Practice problems: a minibinder on a methyltransferase surface

How can a small protein cover a surface that is greasy in the middle and charged around the edge? The target here is a methyltransferase family protein from Mesangiospermae, the main group of flowering plants. Its site offers hydrophobic residues such as A31, F35, L91, I93, L137 and V170, bordered by acids (D8, E9, D90) and by arginines (R141, R142, R169). The binder is a 78-residue bundle of helices. A good partner has to fill the greasy parts without leaving charges unpaired. Structures and outcomes alike are computed, not measured: each replacement is judged by how a prediction model rates the resulting interface.

Target sequence: MVEAYDSDELRIFDNMYDEGGALGLQFGTGALAIFLQKTFDVDITTSDFDDEEVEENIAHNCRANGVSPVLPHIRHSWGDKFPTSDPDWDLIIASDILLYVKQYPNLIKTLSYLLKSYKIRDKKTGSEAQAPWPAFLMSWRRRIGKEDEAVFFSGCEDAGFAVEHLGSRVYCISLSKT

Starting binder sequence: MSVQEDFNSLLELLASNGGPEDFLETVKFFYLALVTIKRDFAPRLSPESRKKLEEVIEEFRDFLKSFDSDDFEDFLED

Folding the sequences together gives this model.
């Protein structure tokens, strides 16, 4: 038998960015990423703002929950230069965002880099041109007004993204088809 | 490890880190994330992972149904 390469090919960037909001008690926990890693054979990188204590807390939770080696982690604040070139994450997840309206341009800048620079890693499928990836999956809380909400989603559309409301306060954002 | 054991471990991790409202909203988000993965990203998953995903989604759905009937039924109709 040759080595098995029949693992999941889904690469996820789990951005748990918590700007000190109500989910701050889940700040730097890695819960979704750990669950996905334990349940599925997916390639997950965690990320949060540029803070060593957050990185160590996620690593601690990985070890405590039997995820070894600990998940790779990128310390990155929205709007800053992204530390890697040629991102290839199929799905970017961020929960409980949109708390600070001033951060919306920074988030859109980061999304533009991650989604528009996406490179197909694997030609095995042969159909990547029609794929629904890359995509950004996000949630927000009722801590902002409808006008502020519209500012973000209009900004996404202006940046060339399509916005789909999935239910509740959850949205999927992907590259707009011209 | 079984899907139910992984689900229960997740619930414990979430419960240790927030209040009841935050916990339930986080579980709802995880549910929609999994449904989206099934809808759009199944081609990136192995057949075994696709089967597990169906089981996991059902665990989340059953758990969420235990909390609220009216608004929640609309949420789960996906």
């Amino acid at each position: 038998m040759v080595e098995a390469y029949d693992s999941d090919e889904l690469r996820i960037f789990d951005n748990m960015y918590d700007e000190g909001g109500a989910l701050g008690l889940q700040f730097g926990t890695g819960a979704l990423a750990i669950f996905l890693q334990k349940t599925f054979d997916v390639d997950i990188t965690t990320s949060d703002f540029d803070d060593e204590e957050v990185e160590e807390n996620i690593a601690h939770n990985c070890r405590a929950n039997g995820v070894s080696p600990v998940l790779p982690h990128i310390r990155h604040s929205w709007g800053d230069k992204f530390p890697t070139s040629d991102p290839d994450w199929d799905l970017i997840i961020a929960s409980d965002i949109l708390l600070y309206v001033k951060q919306y341009p920074n988030l859109i800048k980061t999304l533009s880099y991650l989604l528009k620079s996406y490179k197909i890693r694997d030609k095995k499928t042969g159909s990547e041109a029609q794929a629904p990836w890359p995509a950004f999956l996000m949630s927000w809380r009722r801590r902002i007004g409808k006008e502020d909400e519209a500012v973000f989603f209009s900004g996404c559309e202006d940046a060339g993204f399509a916005v789909e409301h999935l239910g509740s306060r959850v949205y999927c954002i992907s590259l707009s088809k011209t | 490890m079984s899907v139910q054991e992984d689900f229960n471990s997740l619930l414990e991790l979430l419960a240790s880190n927030g209040g009841p409202e935050d916990f339930l909203e986080t579980v709802k988000f995880f549910y929609l994330a999994l449904v989206t993965i099934k809808r759009d990203f199944a081609p990136r998953l192995s057949p075994e992972s696709r089967k597990k995903l169906e089981e996991v989604i059902e665990e989340f759905r059953d758990f969420l149904k235990s909390f609220d009937s009216d608004d929640f039924e609309d949420f789960l109709e996906d």

The starting binder places F29, in its second helix, against target I93, A94, S95, L137, M138, S139 and V170. Its R44 pairs with target D90. Each step below changes the best design so far.

Problem 1. Take L10H in helix 1, G19N in a loop, D40A in helix 2 and F75Y in helix 4. What does the set do?

Solution. It is predicted to be deleterious, so the starting design stays. L10 packs on target A31 and F35; H10 keeps F35 and gains a hydrogen bond to the backbone of A31, but no longer packs on A31. A40 still packs on P132, Y75 moves from S168 to L166, and N19 finds no steady partner. A polar ring may suit this greasy spot less well than leucine, though four changes share the result.

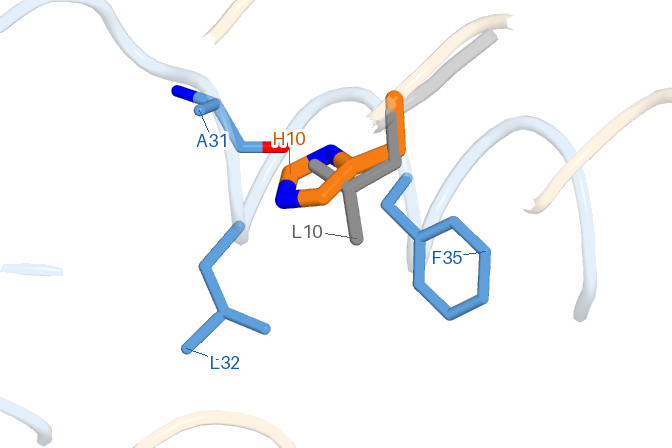
L10H with target residues A31, L32 and F35; the old side chain is gray, the new one orange and the target's residues blue. The close-ups each come from a single predicted structure, whose polar contacts are dashed; only those that persist from model to model count as bonds in the text.

Problem 2. Two replacements fall in helix 2: F29Y adds a hydroxyl to a central ring, and I37V trims a side chain. Is the pair worth keeping?

Solution. Predicted affinity decreases, and the pair is dropped. Y29 keeps every packing contact of F29 and adds hydrogen bonds to the backbone of target A94 and L137, so its contacts do not explain the loss. V37 no longer packs firmly on L91, as I37 does. The smaller side chain may leave a gap there, but the two effects are not separated.

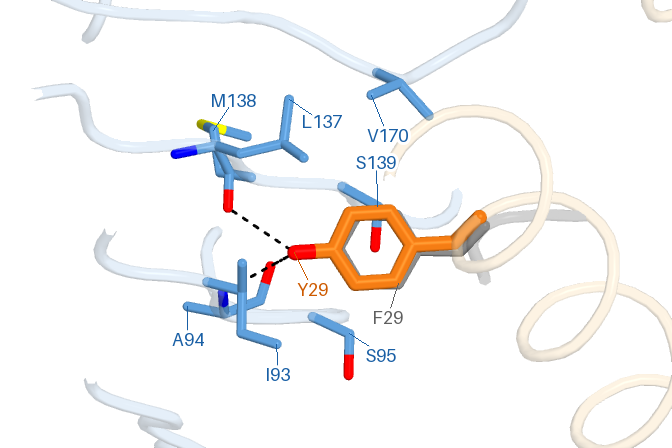
F29Y with target residues I93, A94, S95, L137, M138, S139 and V170.

Problem 3. At the end of helix 2 and the start of the next loop, R44K keeps a positive charge and L45R adds one. What follows?

Solution. The pair comes out behind in the prediction, and the best design is unchanged. K44 keeps the salt bridge to target D90 but loses the backbone-to-backbone hydrogen bonds with E9 and L10. L45 packs on D8 and L10, whereas R45 makes only loose contacts. Nearby, S46 and S49 lose their hydrogen bonds to D8. Probably a long charged side chain is a poor substitute for a greasy one here, though R44K may contribute.

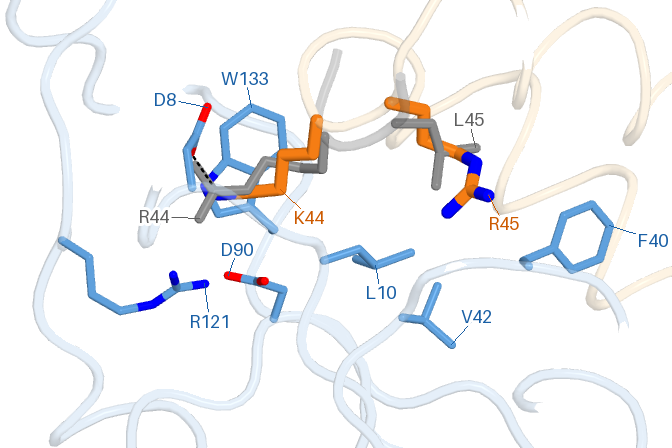
R44K and L45R with target residues D8, L10, F40, V42, D90, R121 and W133.

Problem 4. Now R44K comes with D22E in a loop, F41H in helix 2 and S49N in helix 3. Does different company change the outcome?

Solution. The set is predicted to be neutral, and it is not carried forward. H41 packs on the same target residues as F41: L10, D90, L91 and W133. K44 keeps its backbone hydrogen bonds and its salt bridge to D90, and adds a hydrogen bond to Y118. N49 keeps the bond to D8 and gains contacts with F40, while E22 loses the salt bridge that D22 makes with R141. Gains and losses may simply offset each other.

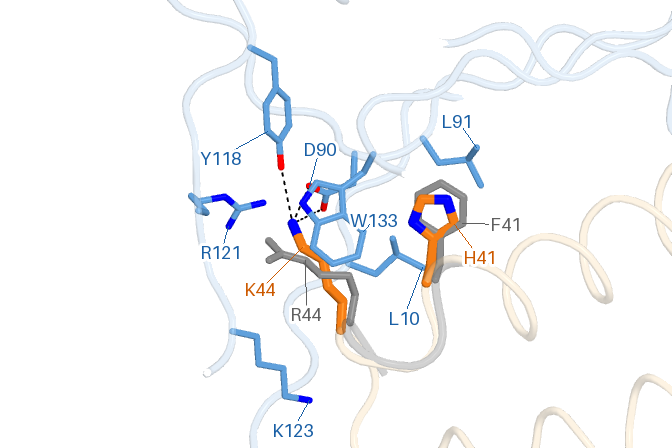
R44K and F41H with target residues L10, D90, L91, Y118, R121, K123 and W133.

Problem 5. In helix 2, F41I swaps an aromatic ring for a branched aliphatic chain, and P43Q swaps proline for a polar side chain. Better or worse?

Solution. Worse: the pair is predicted to be deleterious and is set aside. F41 reaches target L10, D90, L91 and W133, but I41 keeps only W133. Q43 still packs on W133, as P43 does, and R44 loses its backbone hydrogen bond with L10. The likeliest reason is that isoleucine covers less surface than a flat ring, though P43Q is not tested apart.

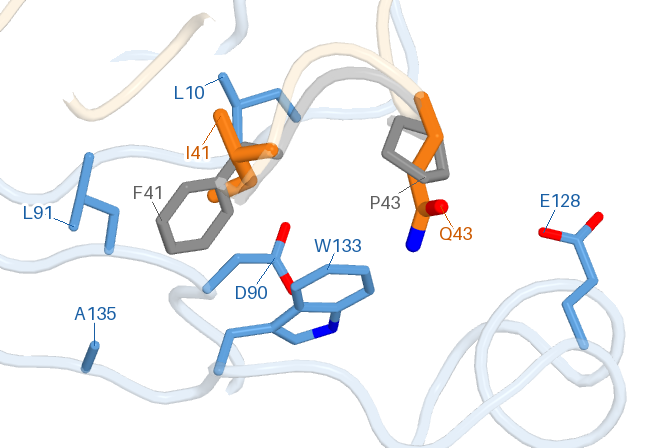
F41I and P43Q with target residues L10, D90, L91, E128, W133 and A135.

Problem 6. L45S and S46D change neighboring loop positions, one becoming small and polar, the other acidic. How does the loop fare?

Solution. Predicted affinity decreases, and the original loop stays. L45 loses its packing on target D8 and L10. S46 hydrogen-bonds to D8 through both backbone and side chain; D46 makes neither bond. Two acids facing each other should repel, which fits the loss, although L45S may add to it.

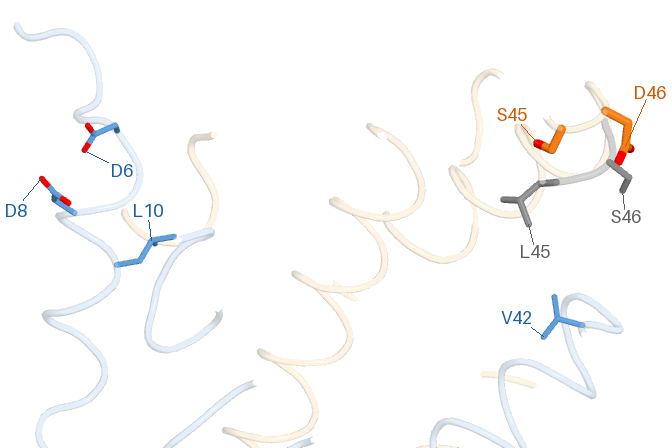
S46D and L45S with target residues D6, D8, L10 and V42.

Problem 7. F30Y in helix 2 and F60Y in helix 3 each add a hydroxyl to a ring. What does that do?

Solution. The pair is predicted to be beneficial and becomes the best design so far. Y60 still packs on target F35; Y30 keeps L32 but gives up A31. Elsewhere, L13 gains I34, and E21 and D22 gain salt bridges with R142 and R169. The rings change little in contact, so the gain may come through these neighbors, and neither tyrosine can be credited alone.

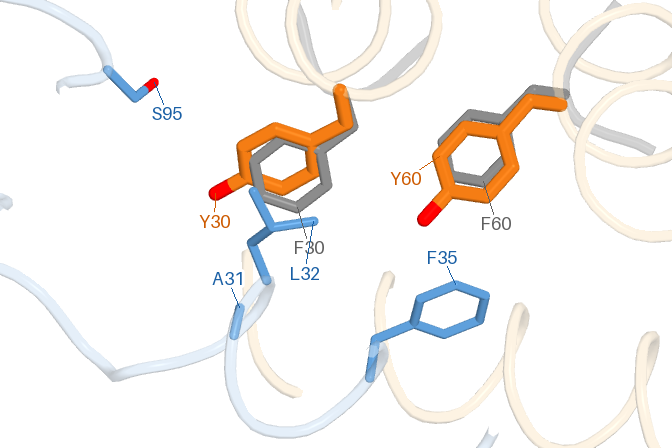
F30Y and F60Y with target residues A31, L32, F35 and S95.

Problem 8. E25Q, R39V and D40W in helix 2, with K52V in helix 3, remove three charges and turn a fourth charged side chain into a large ring. What is the effect?

Solution. The set is strongly deleterious in the prediction, and it is rejected. R39 loses its salt bridge with target E164, E25 its hydrogen bond to S168, and K52 its hydrogen bond to the backbone of T39. W40 spreads from P132 onto E164 and C172, without making up the difference. Uncharged side chains cannot replace a salt bridge, a likely part of the large drop.

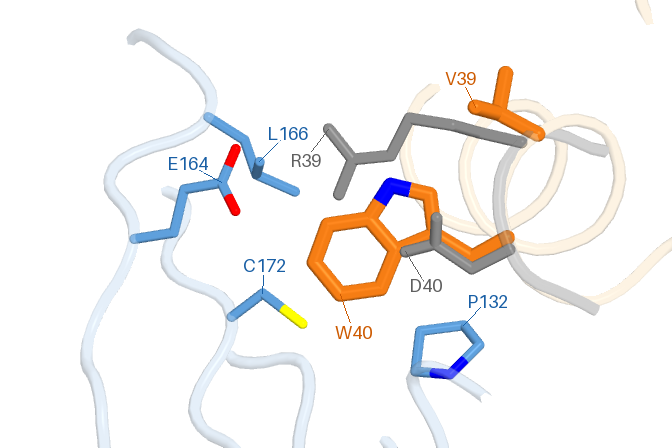
D40W and R39V with target residues P132, E164, L166 and C172.

Problem 9. L34Y and R44V, both in helix 2, make one position more polar and the other greasy. Which way does the balance tip?

Solution. The pair falls behind the best design, which stands. Y34 gains packing on target L36, T39 and F40 and hydrogen bonds to T39 and the backbone of F35. Against that, V44 loses salt bridges with E9, D90 and D122 and the hydrogen bond to Y118. Valine has no charge to offer these acids, which probably outweighs the gains at Y34.

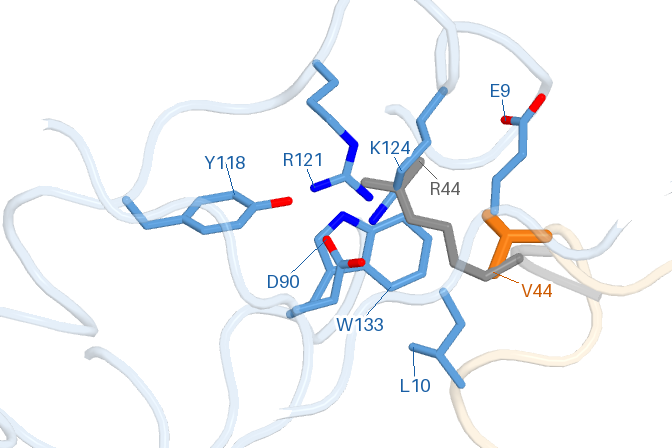
R44V with target residues E9, L10, D90, Y118, R121, K124 and W133.

Problem 10. S16T in helix 1, P43S in helix 2, S49A in helix 3 and F75D in helix 4 are mostly small changes. Do they matter together?

Solution. They are predicted to be deleterious together, and none is kept. A49 loses the hydrogen bond to target D8, S43 hardly reaches W133, and D75 leaves G167. E21 and D22 also lose their salt bridges with R142 and R169. Alanine cannot hydrogen-bond through its side chain, a plausible part of the loss, but the share of each change is unknown.

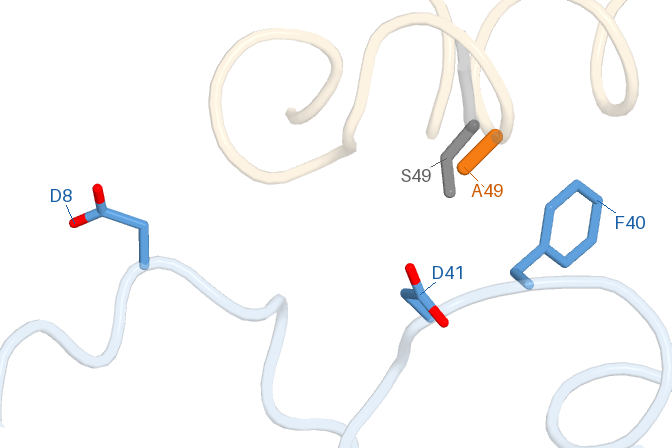
S49A with target residues D8, F40 and D41.

Problem 11. D6N and L10W in helix 1 join E25K in helix 2 and L53A in helix 3. Does a bigger ring at position 10 pay off in this set?

Solution. Not in this set: predicted affinity decreases and the best design remains. W10 keeps target A31 and F35 and adds I34, while N6 and A53 hold their old contacts. K25 trades S168 and R169 for a salt bridge with D96 and a hydrogen bond to the backbone of R141. The salt bridges from E21 and D22 disappear. A positive charge may sit poorly among the target's arginines, but this is not isolated.

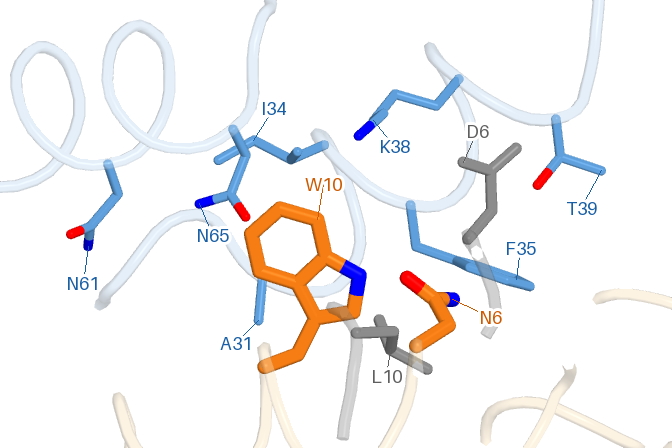
L10W and D6N with target residues A31, I34, F35, K38, T39, N61 and N65.

Problem 12. D6V and S9D in helix 1 come with L32Y and I37M in helix 2. What do they do together?

Solution. The set comes out ahead in the prediction and is carried forward. D9 forms a salt bridge with target K38. Y32 extends from V170 onto L166 and G167, and M37 exchanges L91 for L36 and F40 while keeping L10. V6 packs on F35, as D6 does. A new charge pair and a broader aromatic contact are likely reasons, though the four are not tested apart.

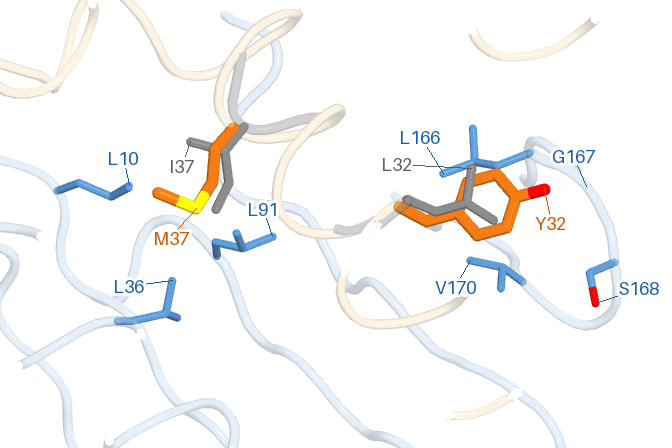
L32Y and I37M with target residues L10, L36, L91, L166, G167, S168 and V170.

Problem 13. L13F enlarges a greasy side chain in helix 1, and R44K returns in helix 2. Is this an advance?

Solution. No, the prediction puts it behind, and the best design holds. F13 keeps target A31 and N61 and adds T29, but neighboring L14 and N17 lose A31 and T29. K44 retains D90 but drops the salt bridges with E9 and D122 and the hydrogen bond to Y118. The bulkier ring may crowd its neighbors; the lysine may also cost something.

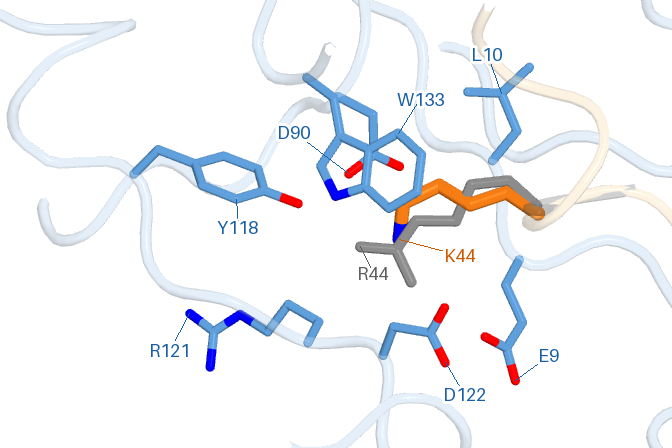
R44K with target residues E9, L10, D90, Y118, R121, D122 and W133.

Problem 14. T36V in helix 2 removes a hydroxyl, and V56M in helix 3 lengthens a side chain. What is the result?

Solution. Predicted affinity decreases, so both are left out. V36 touches target L137 and L166 as lightly as T36. M56 keeps F35 and adds T39, yet L10 of the binder loses both A31 and F35. The direct contacts do not explain the result; the longer side chain may disturb the packing nearby.

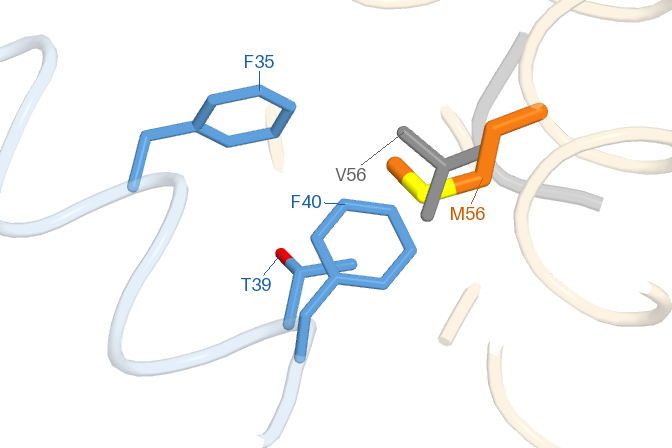
V56M with target residues F35, T39 and F40.

Problem 15. L13R puts a charge in helix 1, and K52I removes one from helix 3. How does the exchange turn out?

Solution. It is predicted to be deleterious, and neither change is kept. L13 packs on target A31 and N61, but R13 finds no steady partner. I52 packs on F40 and loses the hydrogen bond to the backbone of T39. A charged side chain is probably a poor match for the greasy patch near A31, with K52I a possible second cost.

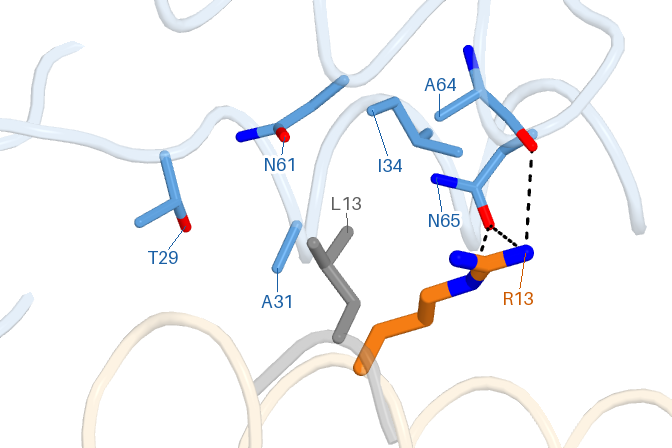
L13R with target residues T29, A31, I34, N61, A64 and N65.

The best design overall is the one from step 12. It carries F30Y, F60Y, D6V, S9D, L32Y and I37M, and is predicted to bind better than the start.

Final binder sequence: MSVQEVFNDLLELLASNGGPEDFLETVKFYYYALVTMKRDFAPRLSPESRKKLEEVIEEYRDFLKSFDSDDFEDFLED

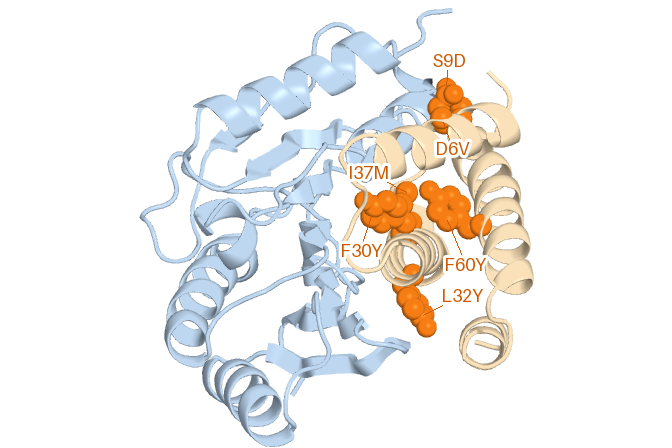
The whole final complex, with the target pale blue, the binder pale orange and the side chains that differ from the start as orange spheres.

What does this target want from a binder? The predictions favor greasy side chains at the core: phenylalanine at 29, and leucine at 10 and 13, where every alternative tried belongs to a losing set. Position 41 favors a ring, since histidine appears in a neutral set and isoleucine in a losing one. Tyrosine is favored at 30, 32 and 60, always alongside other changes.

Around the edge, charge should answer charge. Arginine at 44 faces target E9, D90 and D122; lysine there ranges from neutral to worse, depending on its company, and valine falls in a losing set. R39 meets E164, D9 meets K38, and E21 and D22 meet R142 and R169. By target D8, the predictions favor leucine at 45 and serine at 46.

Things to avoid are a charge at 13, an acid facing D8, and the loss of several charged partners at once. Most of these lessons come from combined changes, so they are leanings rather than rules.